# Shaping a minibinder against a DUF3224 domain-containing protein

The most distinctive residue at this site on the DUF3224 domain-containing protein is a glycine in a short turn between two strands, with no side chain to shield its backbone. Beside it lies a sheet rich in methionines and leucines.

Target sequence: MEMTKVTGKFDVKLTPENAYATGVGGVNLGRMALDKTFYGELEARSQGEMLSAMTAVKGSAGYVAIEQVVGKLCGRQGSFVLQHFGIMTDGQNRLHLEVVPHSGAGELTGLYGTMAISIENGQHFYEFSFCFEPASEVEG

Starting binder, 84 residues: LTLTLLDVEVVDLDKQIVVSVEFTLTDDDSGESATQTAFFTKNKNDDGPPEFMNPFIDHGTDVDADEILELLEENDIDLDELFQ

Every structure and outcome here is computed, and nothing has been measured. Each design modifies the running best and is compared with it.

## The binder's third strand and long loop

Honestly, the A34->V mutant looks like a predicted improvement. In the binder's third strand, alanine touches only target G122, the turn glycine, while valine also reaches Q123. The branched side chain probably covers the turn more fully. Further off, binder K15, P55 and F56 gain contacts with target T22, M54 and S52, respectively. V34 is carried forward.

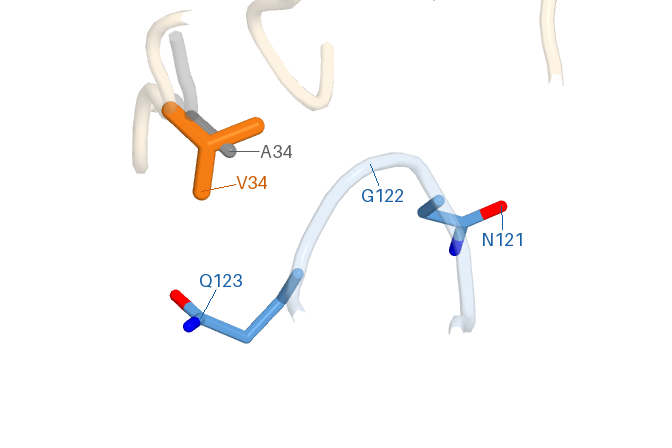
A34->V beside target N121, G122 and Q123, with the old side chain gray, the new one orange and target residues blue. Dashes in these pictures mark polar contacts in a single prediction; the description keeps to bonds found in a majority of the models.

Computed for M53->E: weaker binding to the target. This methionine in the binder's long loop lies against target M32 and M54, which glutamate only grazes. A carboxylate is likely a poor partner for two greasy side chains, so M53 stays.

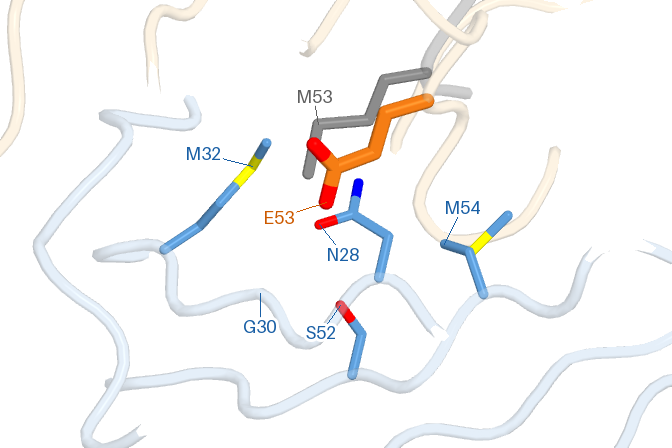
M53->E with target G30, M32, S52 and M54.

Versus the running best, H59->W is predicted to bind about equally well. In the same binder loop, histidine hydrogen-bonds to target K36 and touches M50, H84 and I117. Tryptophan keeps M50 but trades the rest for L14 and S52. Added nonpolar surface may roughly offset the lost bond. H59 is retained.

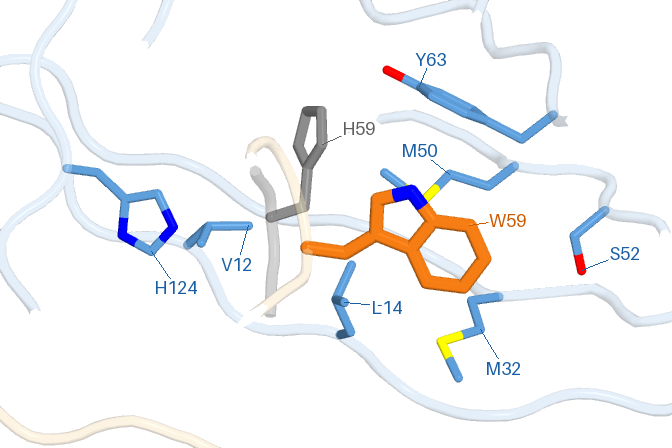
H59->W among target L14, M32, M50, S52 and Y63.

The F39->Y variant's modelled binding underperforms the running best. Phenylalanine, on the binder's third strand, sits against target L14, P16 and M32. Tyrosine adds a hydrogen bond to the L14 backbone but loses P16. Satisfying the hydroxyl may pull the ring out of a better nonpolar fit, and F39 stays.

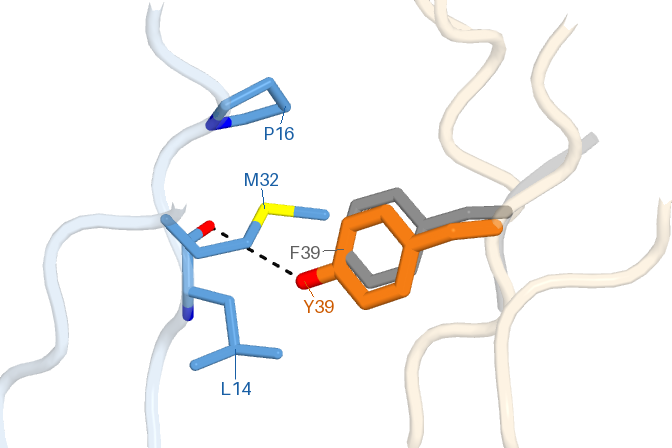
F39->Y with target L14, P16 and M32.

## The interface rim and the target's turn

Given L25->Q and E51->Q together, the model would expect improved binding. On the binder's second strand, L25 only brushes the target's turn, whereas Q25 rests against N121. In the long loop, E51 has no lasting contact, but Q51 meets target M54 and hydrogen-bonds to the T55 backbone. Binder N43 also gains a bond to the target V27 backbone, while binder Q36 loses its bond to G122. Neutral amides plausibly suit these edges, though neither substitution can take the credit alone. Both are carried forward.

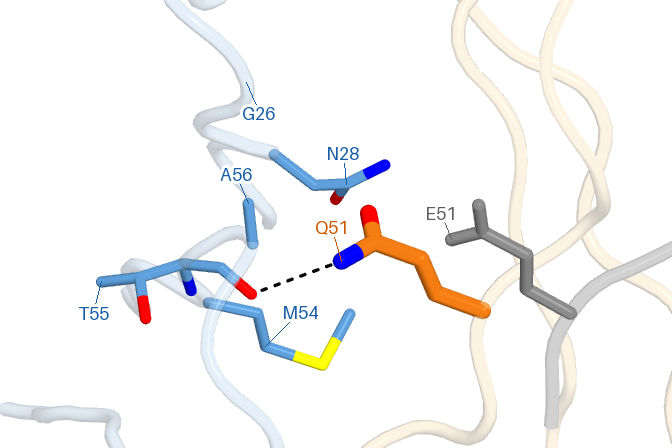
E51->Q near target N28, M54 and T55.

For the binder carrying D62->H, the predicted association is strongly disfavored relative to the running best. The loop aspartate touches target I119 and hydrogen-bonds to the backbone of N121 and G122. With histidine, the model cannot place the binder reliably, so there are no new contacts to read. A compact carboxylate probably fits the turn in a way the ring cannot. D62 stays.

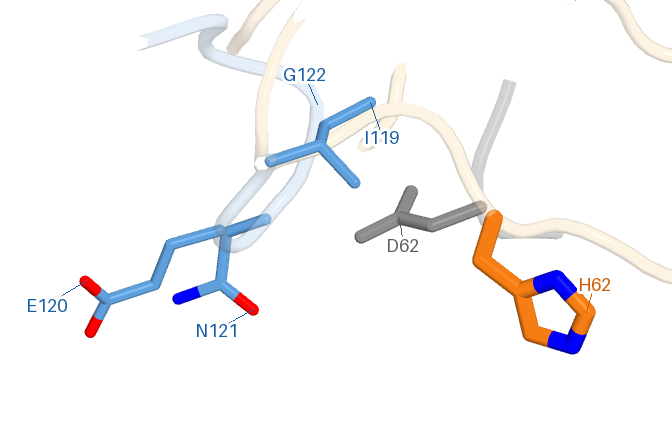
D62->H laid onto the earlier design's pose, beside target I119, N121 and G122.

Honestly, the D58->G mutant looks like a large predicted improvement. In the long loop, aspartate makes a salt bridge with target K36, hydrogen-bonds to Y63 and H84, and touches I117. Glycine gives all that up and merely skims the surface. However, binder P55 gains target S52, and binder F56 gains M32 and M50 while losing some other contacts. Perhaps burying the charge costs more than its bonds repay, or glycine lets the loop settle better. G58 is carried forward.

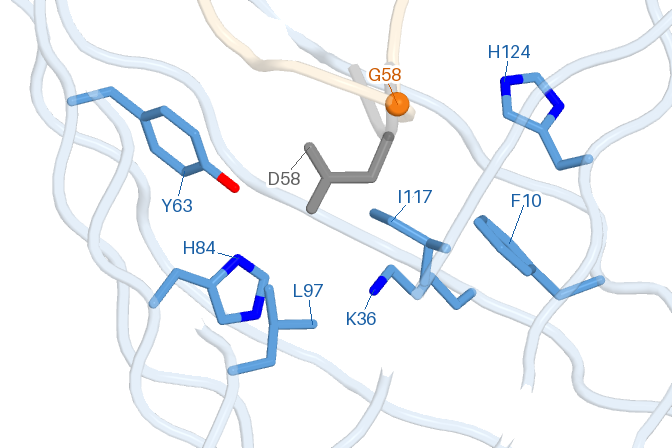
D58->G with target K36, Y63, H84 and I117.

## Across the target's sheet

Computed for F39->T with H59->V: much weaker binding. Binder T39 keeps only target M32, losing L14 and P16. Binder V59 touches target L14, M50 and Y63, but lacks histidine's bond to K36 and its contact with I117. Smaller side chains probably leave the sheet poorly covered, though the blame cannot be divided. Neither is kept.

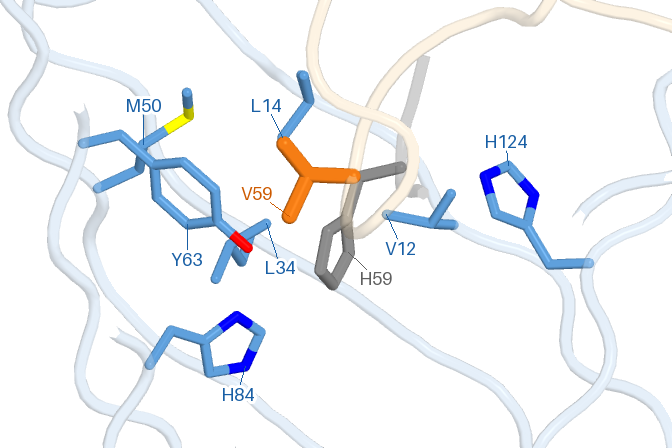
H59->V among target L14, L34, M50 and Y63.

Versus the running best, P55->E is predicted to bind worse. The binder's loop proline rests on target S52 and M54, while glutamate leaves both and hardly reaches M88. Losing a ring that both stiffens the loop and covers nonpolar surface is the likely cost. P55 stays.

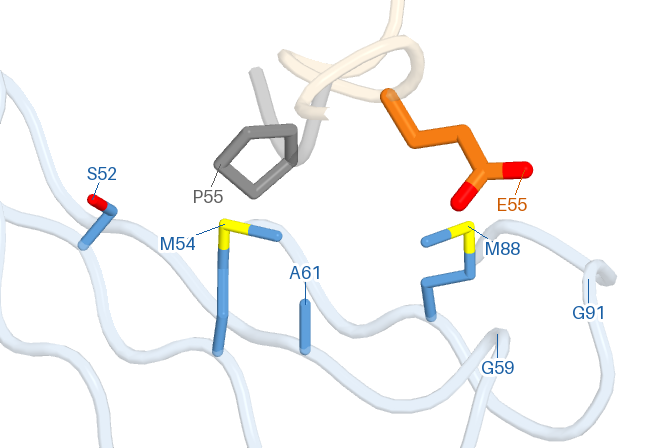
P55->E with target S52, M54 and M88.

With F39->L and F52->W, modelled binding falls far short of the running best. Binder L39 keeps target L14 and M32 but misses P16. At binder loop position 52, either aromatic ring only grazes target M54. The pair cannot be separated, but every replacement for F39 loses P16, which suggests that contact matters. Both are dropped.

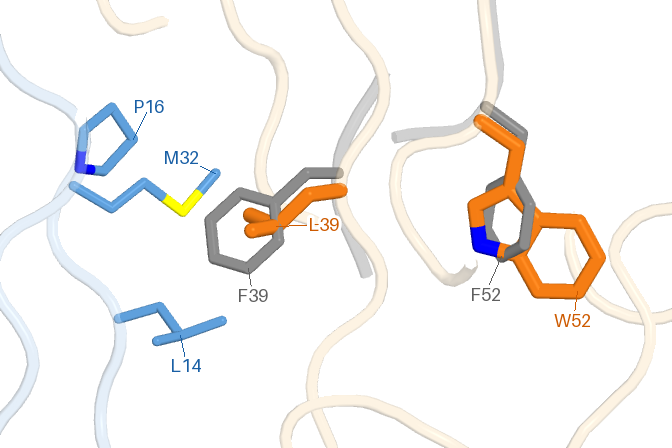
The F39->L and F52->W design near target L14, P16 and M32.

## Along the target's loops

Given Q25->Y, the model would expect greatly diminished binding. In the running best, this second-strand glutamine now only brushes target N121 and G122, and tyrosine presses against both. Elsewhere, binder N43 loses target T22 and its bond to the V27 backbone, and binder P55 loses S52. The bulky ring may lever the binder away from those distant contacts. Q25 stays.

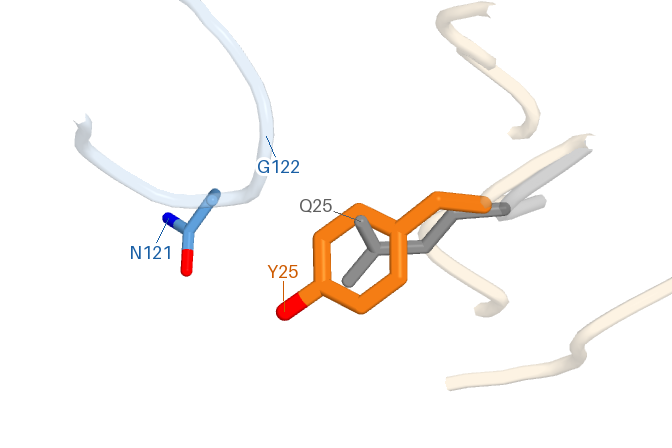
Q25->Y beside target N121 and G122.

For the binder carrying K15->R, the predicted association is on par with the running best. Lysine, in the binder's first loop, lies along target A21 and T22. Arginine does likewise and adds a hydrogen bond to the A19 backbone, which may gain little if it only replaces one to water. K15 is retained.

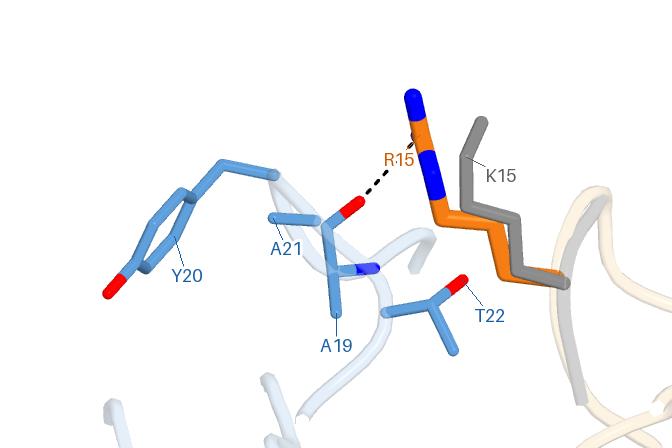
K15->R along target A19, A21 and T22.

Honestly, the P55->V and D62->E double mutant looks like a big step backward in the prediction. Neither new loop residue holds a lasting contact. Binder position 55 lets go of target S52 and M54, and position 62 loses I119, N121 and its bonds to the turn's backbone. Glutamate keeps the charge but may be too long, although the missing proline could matter as much. Neither is kept.

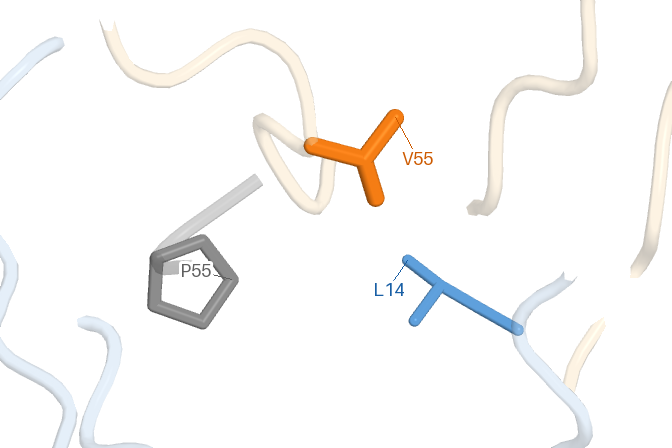
P55->V with the old binder laid onto the new pose, near target L14.

Computed for Q16->Y: much weaker binding. On the binder's second strand, glutamine hydrogen-bonds to the target L29 backbone. Tyrosine keeps that bond, adds one to the G23 backbone and touches T22 and N28. Meanwhile, binder N43 loses target T22 and its bonds to V27 and N28. The ring appears to displace a useful neighbor, so Q16 stays.

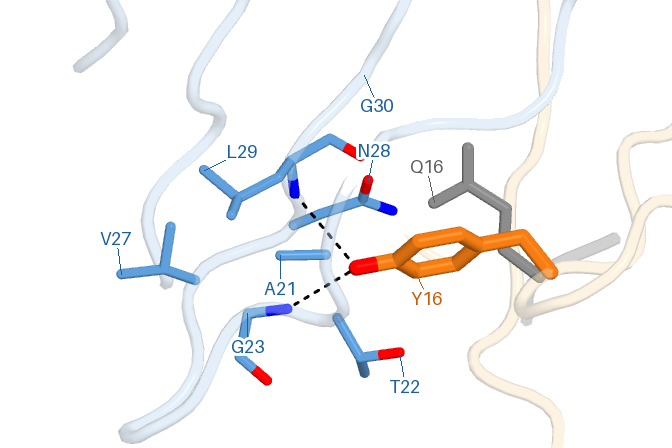
Q16->Y among target T22, G23, V27, N28 and L29.

Versus the running best, K15->V is predicted to bind about as well. Valine in the binder's first loop keeps target T22 and gives up A21. Since lysine, arginine and valine fare alike, positive charge seems unimportant here. The running best keeps K15.

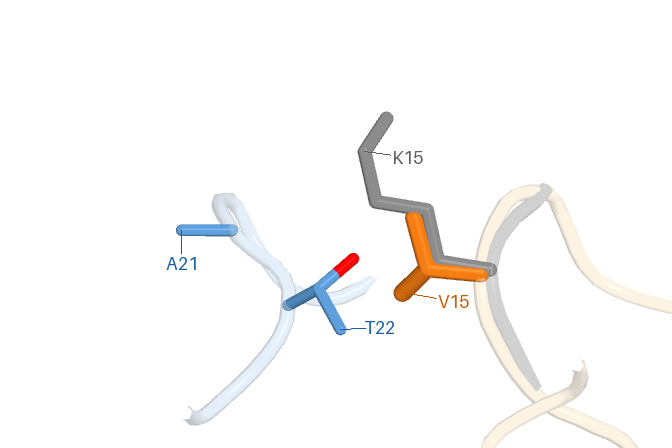
K15->V beside target A21 and T22.

The L13->N variant's modelled binding underperforms the running best by a wide margin. This first-loop leucine spans target P16, E17 and N18. Asparagine touches only N18, with a hydrogen bond, and binder D14 loses its own hold on N18. A polar amide probably cannot replace leucine's nonpolar cover over P16. L13 stays.

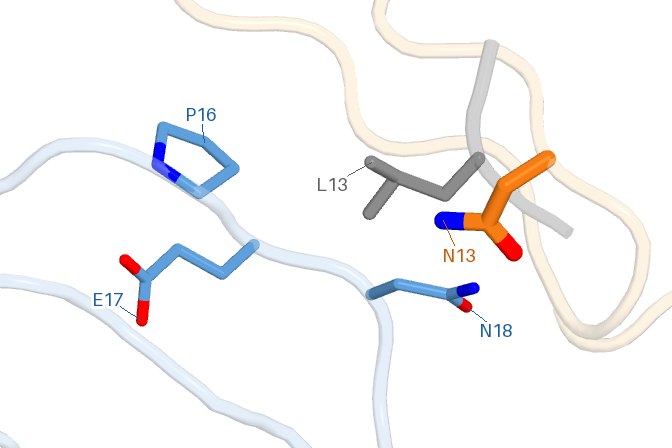
L13->N with target P16, E17 and N18.

## The target's turn and the sheet beside it

Given Q36->W and D62->W, the model would expect greatly diminished binding. Binder Q36, on the third strand, touches target G122, while binder D62 bonds to the turn's backbone. With both tryptophans, no trustworthy bound arrangement emerges. Crowding is plausible, but replacing D62 alone with histidine has a similar result, so this says little about position 36. Both are dropped.

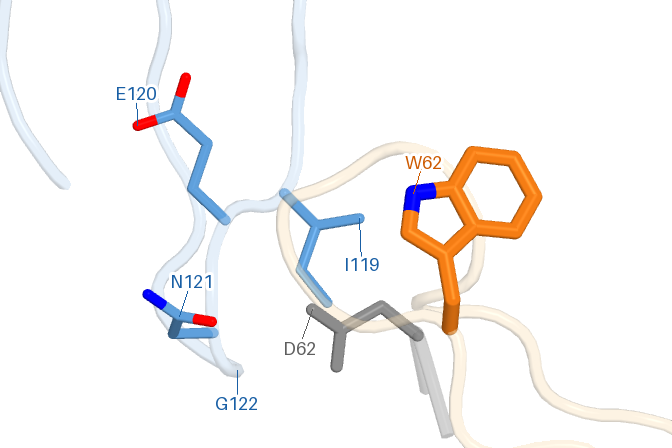
D62->W laid onto the earlier design's pose, beside target I119, N121 and G122.

For the binder carrying F56->N, the predicted association is strongly disfavored. The loop phenylalanine nestles among target M32, M50, S52 and Y63. Asparagine ends up at I119 instead, hydrogen-bonding to H124, and binder I57 loses target G86, N93 and L95. The ring likely anchors the loop on the sheet, which a small polar group cannot do. F56 stays.

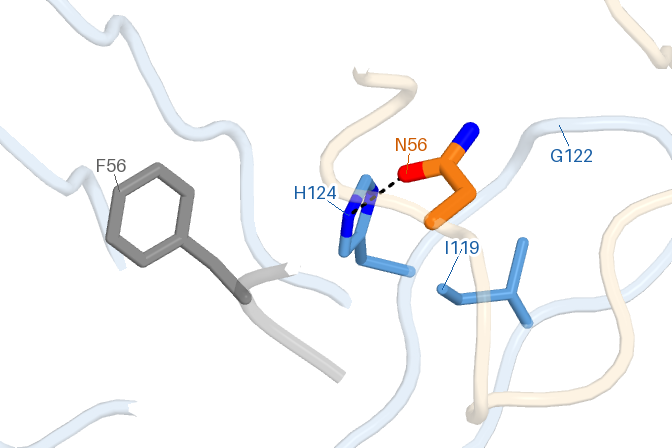
F56->N with the old binder laid onto the new pose, near target I119, G122 and H124.

## What this target wants from a binder

The best design overall carries A34->V, L25->Q, E51->Q and D58->G. It is predicted to bind far better than the start, with a confidently modelled interface.

Final binder: LTLTLLDVEVVDLDKQIVVSVEFTQTDDDSGESVTQTAFFTKNKNDDGPPQFMNPFIGHGTDVDADEILELLEENDIDLDELFQ

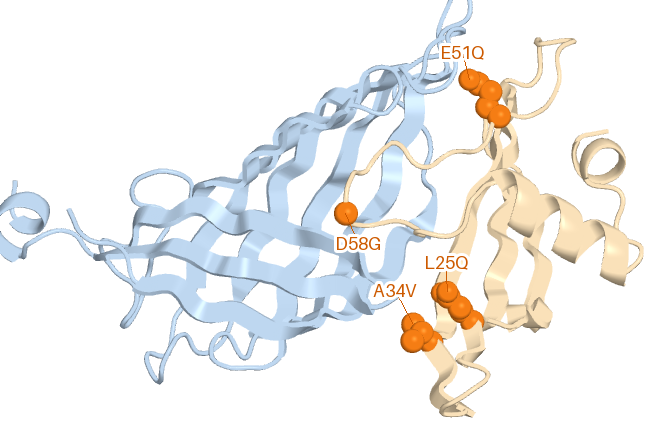
The whole final complex, with the target pale blue, the binder pale orange and the side chains that differ from the start as orange spheres.

The predictions favor nonpolar cover across the target's sheet. Binder F56 sits among target M32, M50 and Y63, binder M53 and P55 cover M54, and binder F39 and L13 share target P16. At the target's N121 and G122 turn, they favor a short aspartate at binder position 62 to bond with the backbone, with valine nearby at 34.

They also favor glycine over aspartate at binder position 58, and glutamines at 25 and 51, tested only as a pair. Binder position 15 tolerates lysine, arginine or valine, and 59 accepts histidine or tryptophan.

The things to avoid are glutamate at binder positions 53 and 55, asparagine at 13 and 56, and tyrosine at 16, 25 and 39. An extra hydrogen bond is no guarantee of better predicted binding here, especially when it costs nonpolar contact or dislodges binder N43 from the target's loop.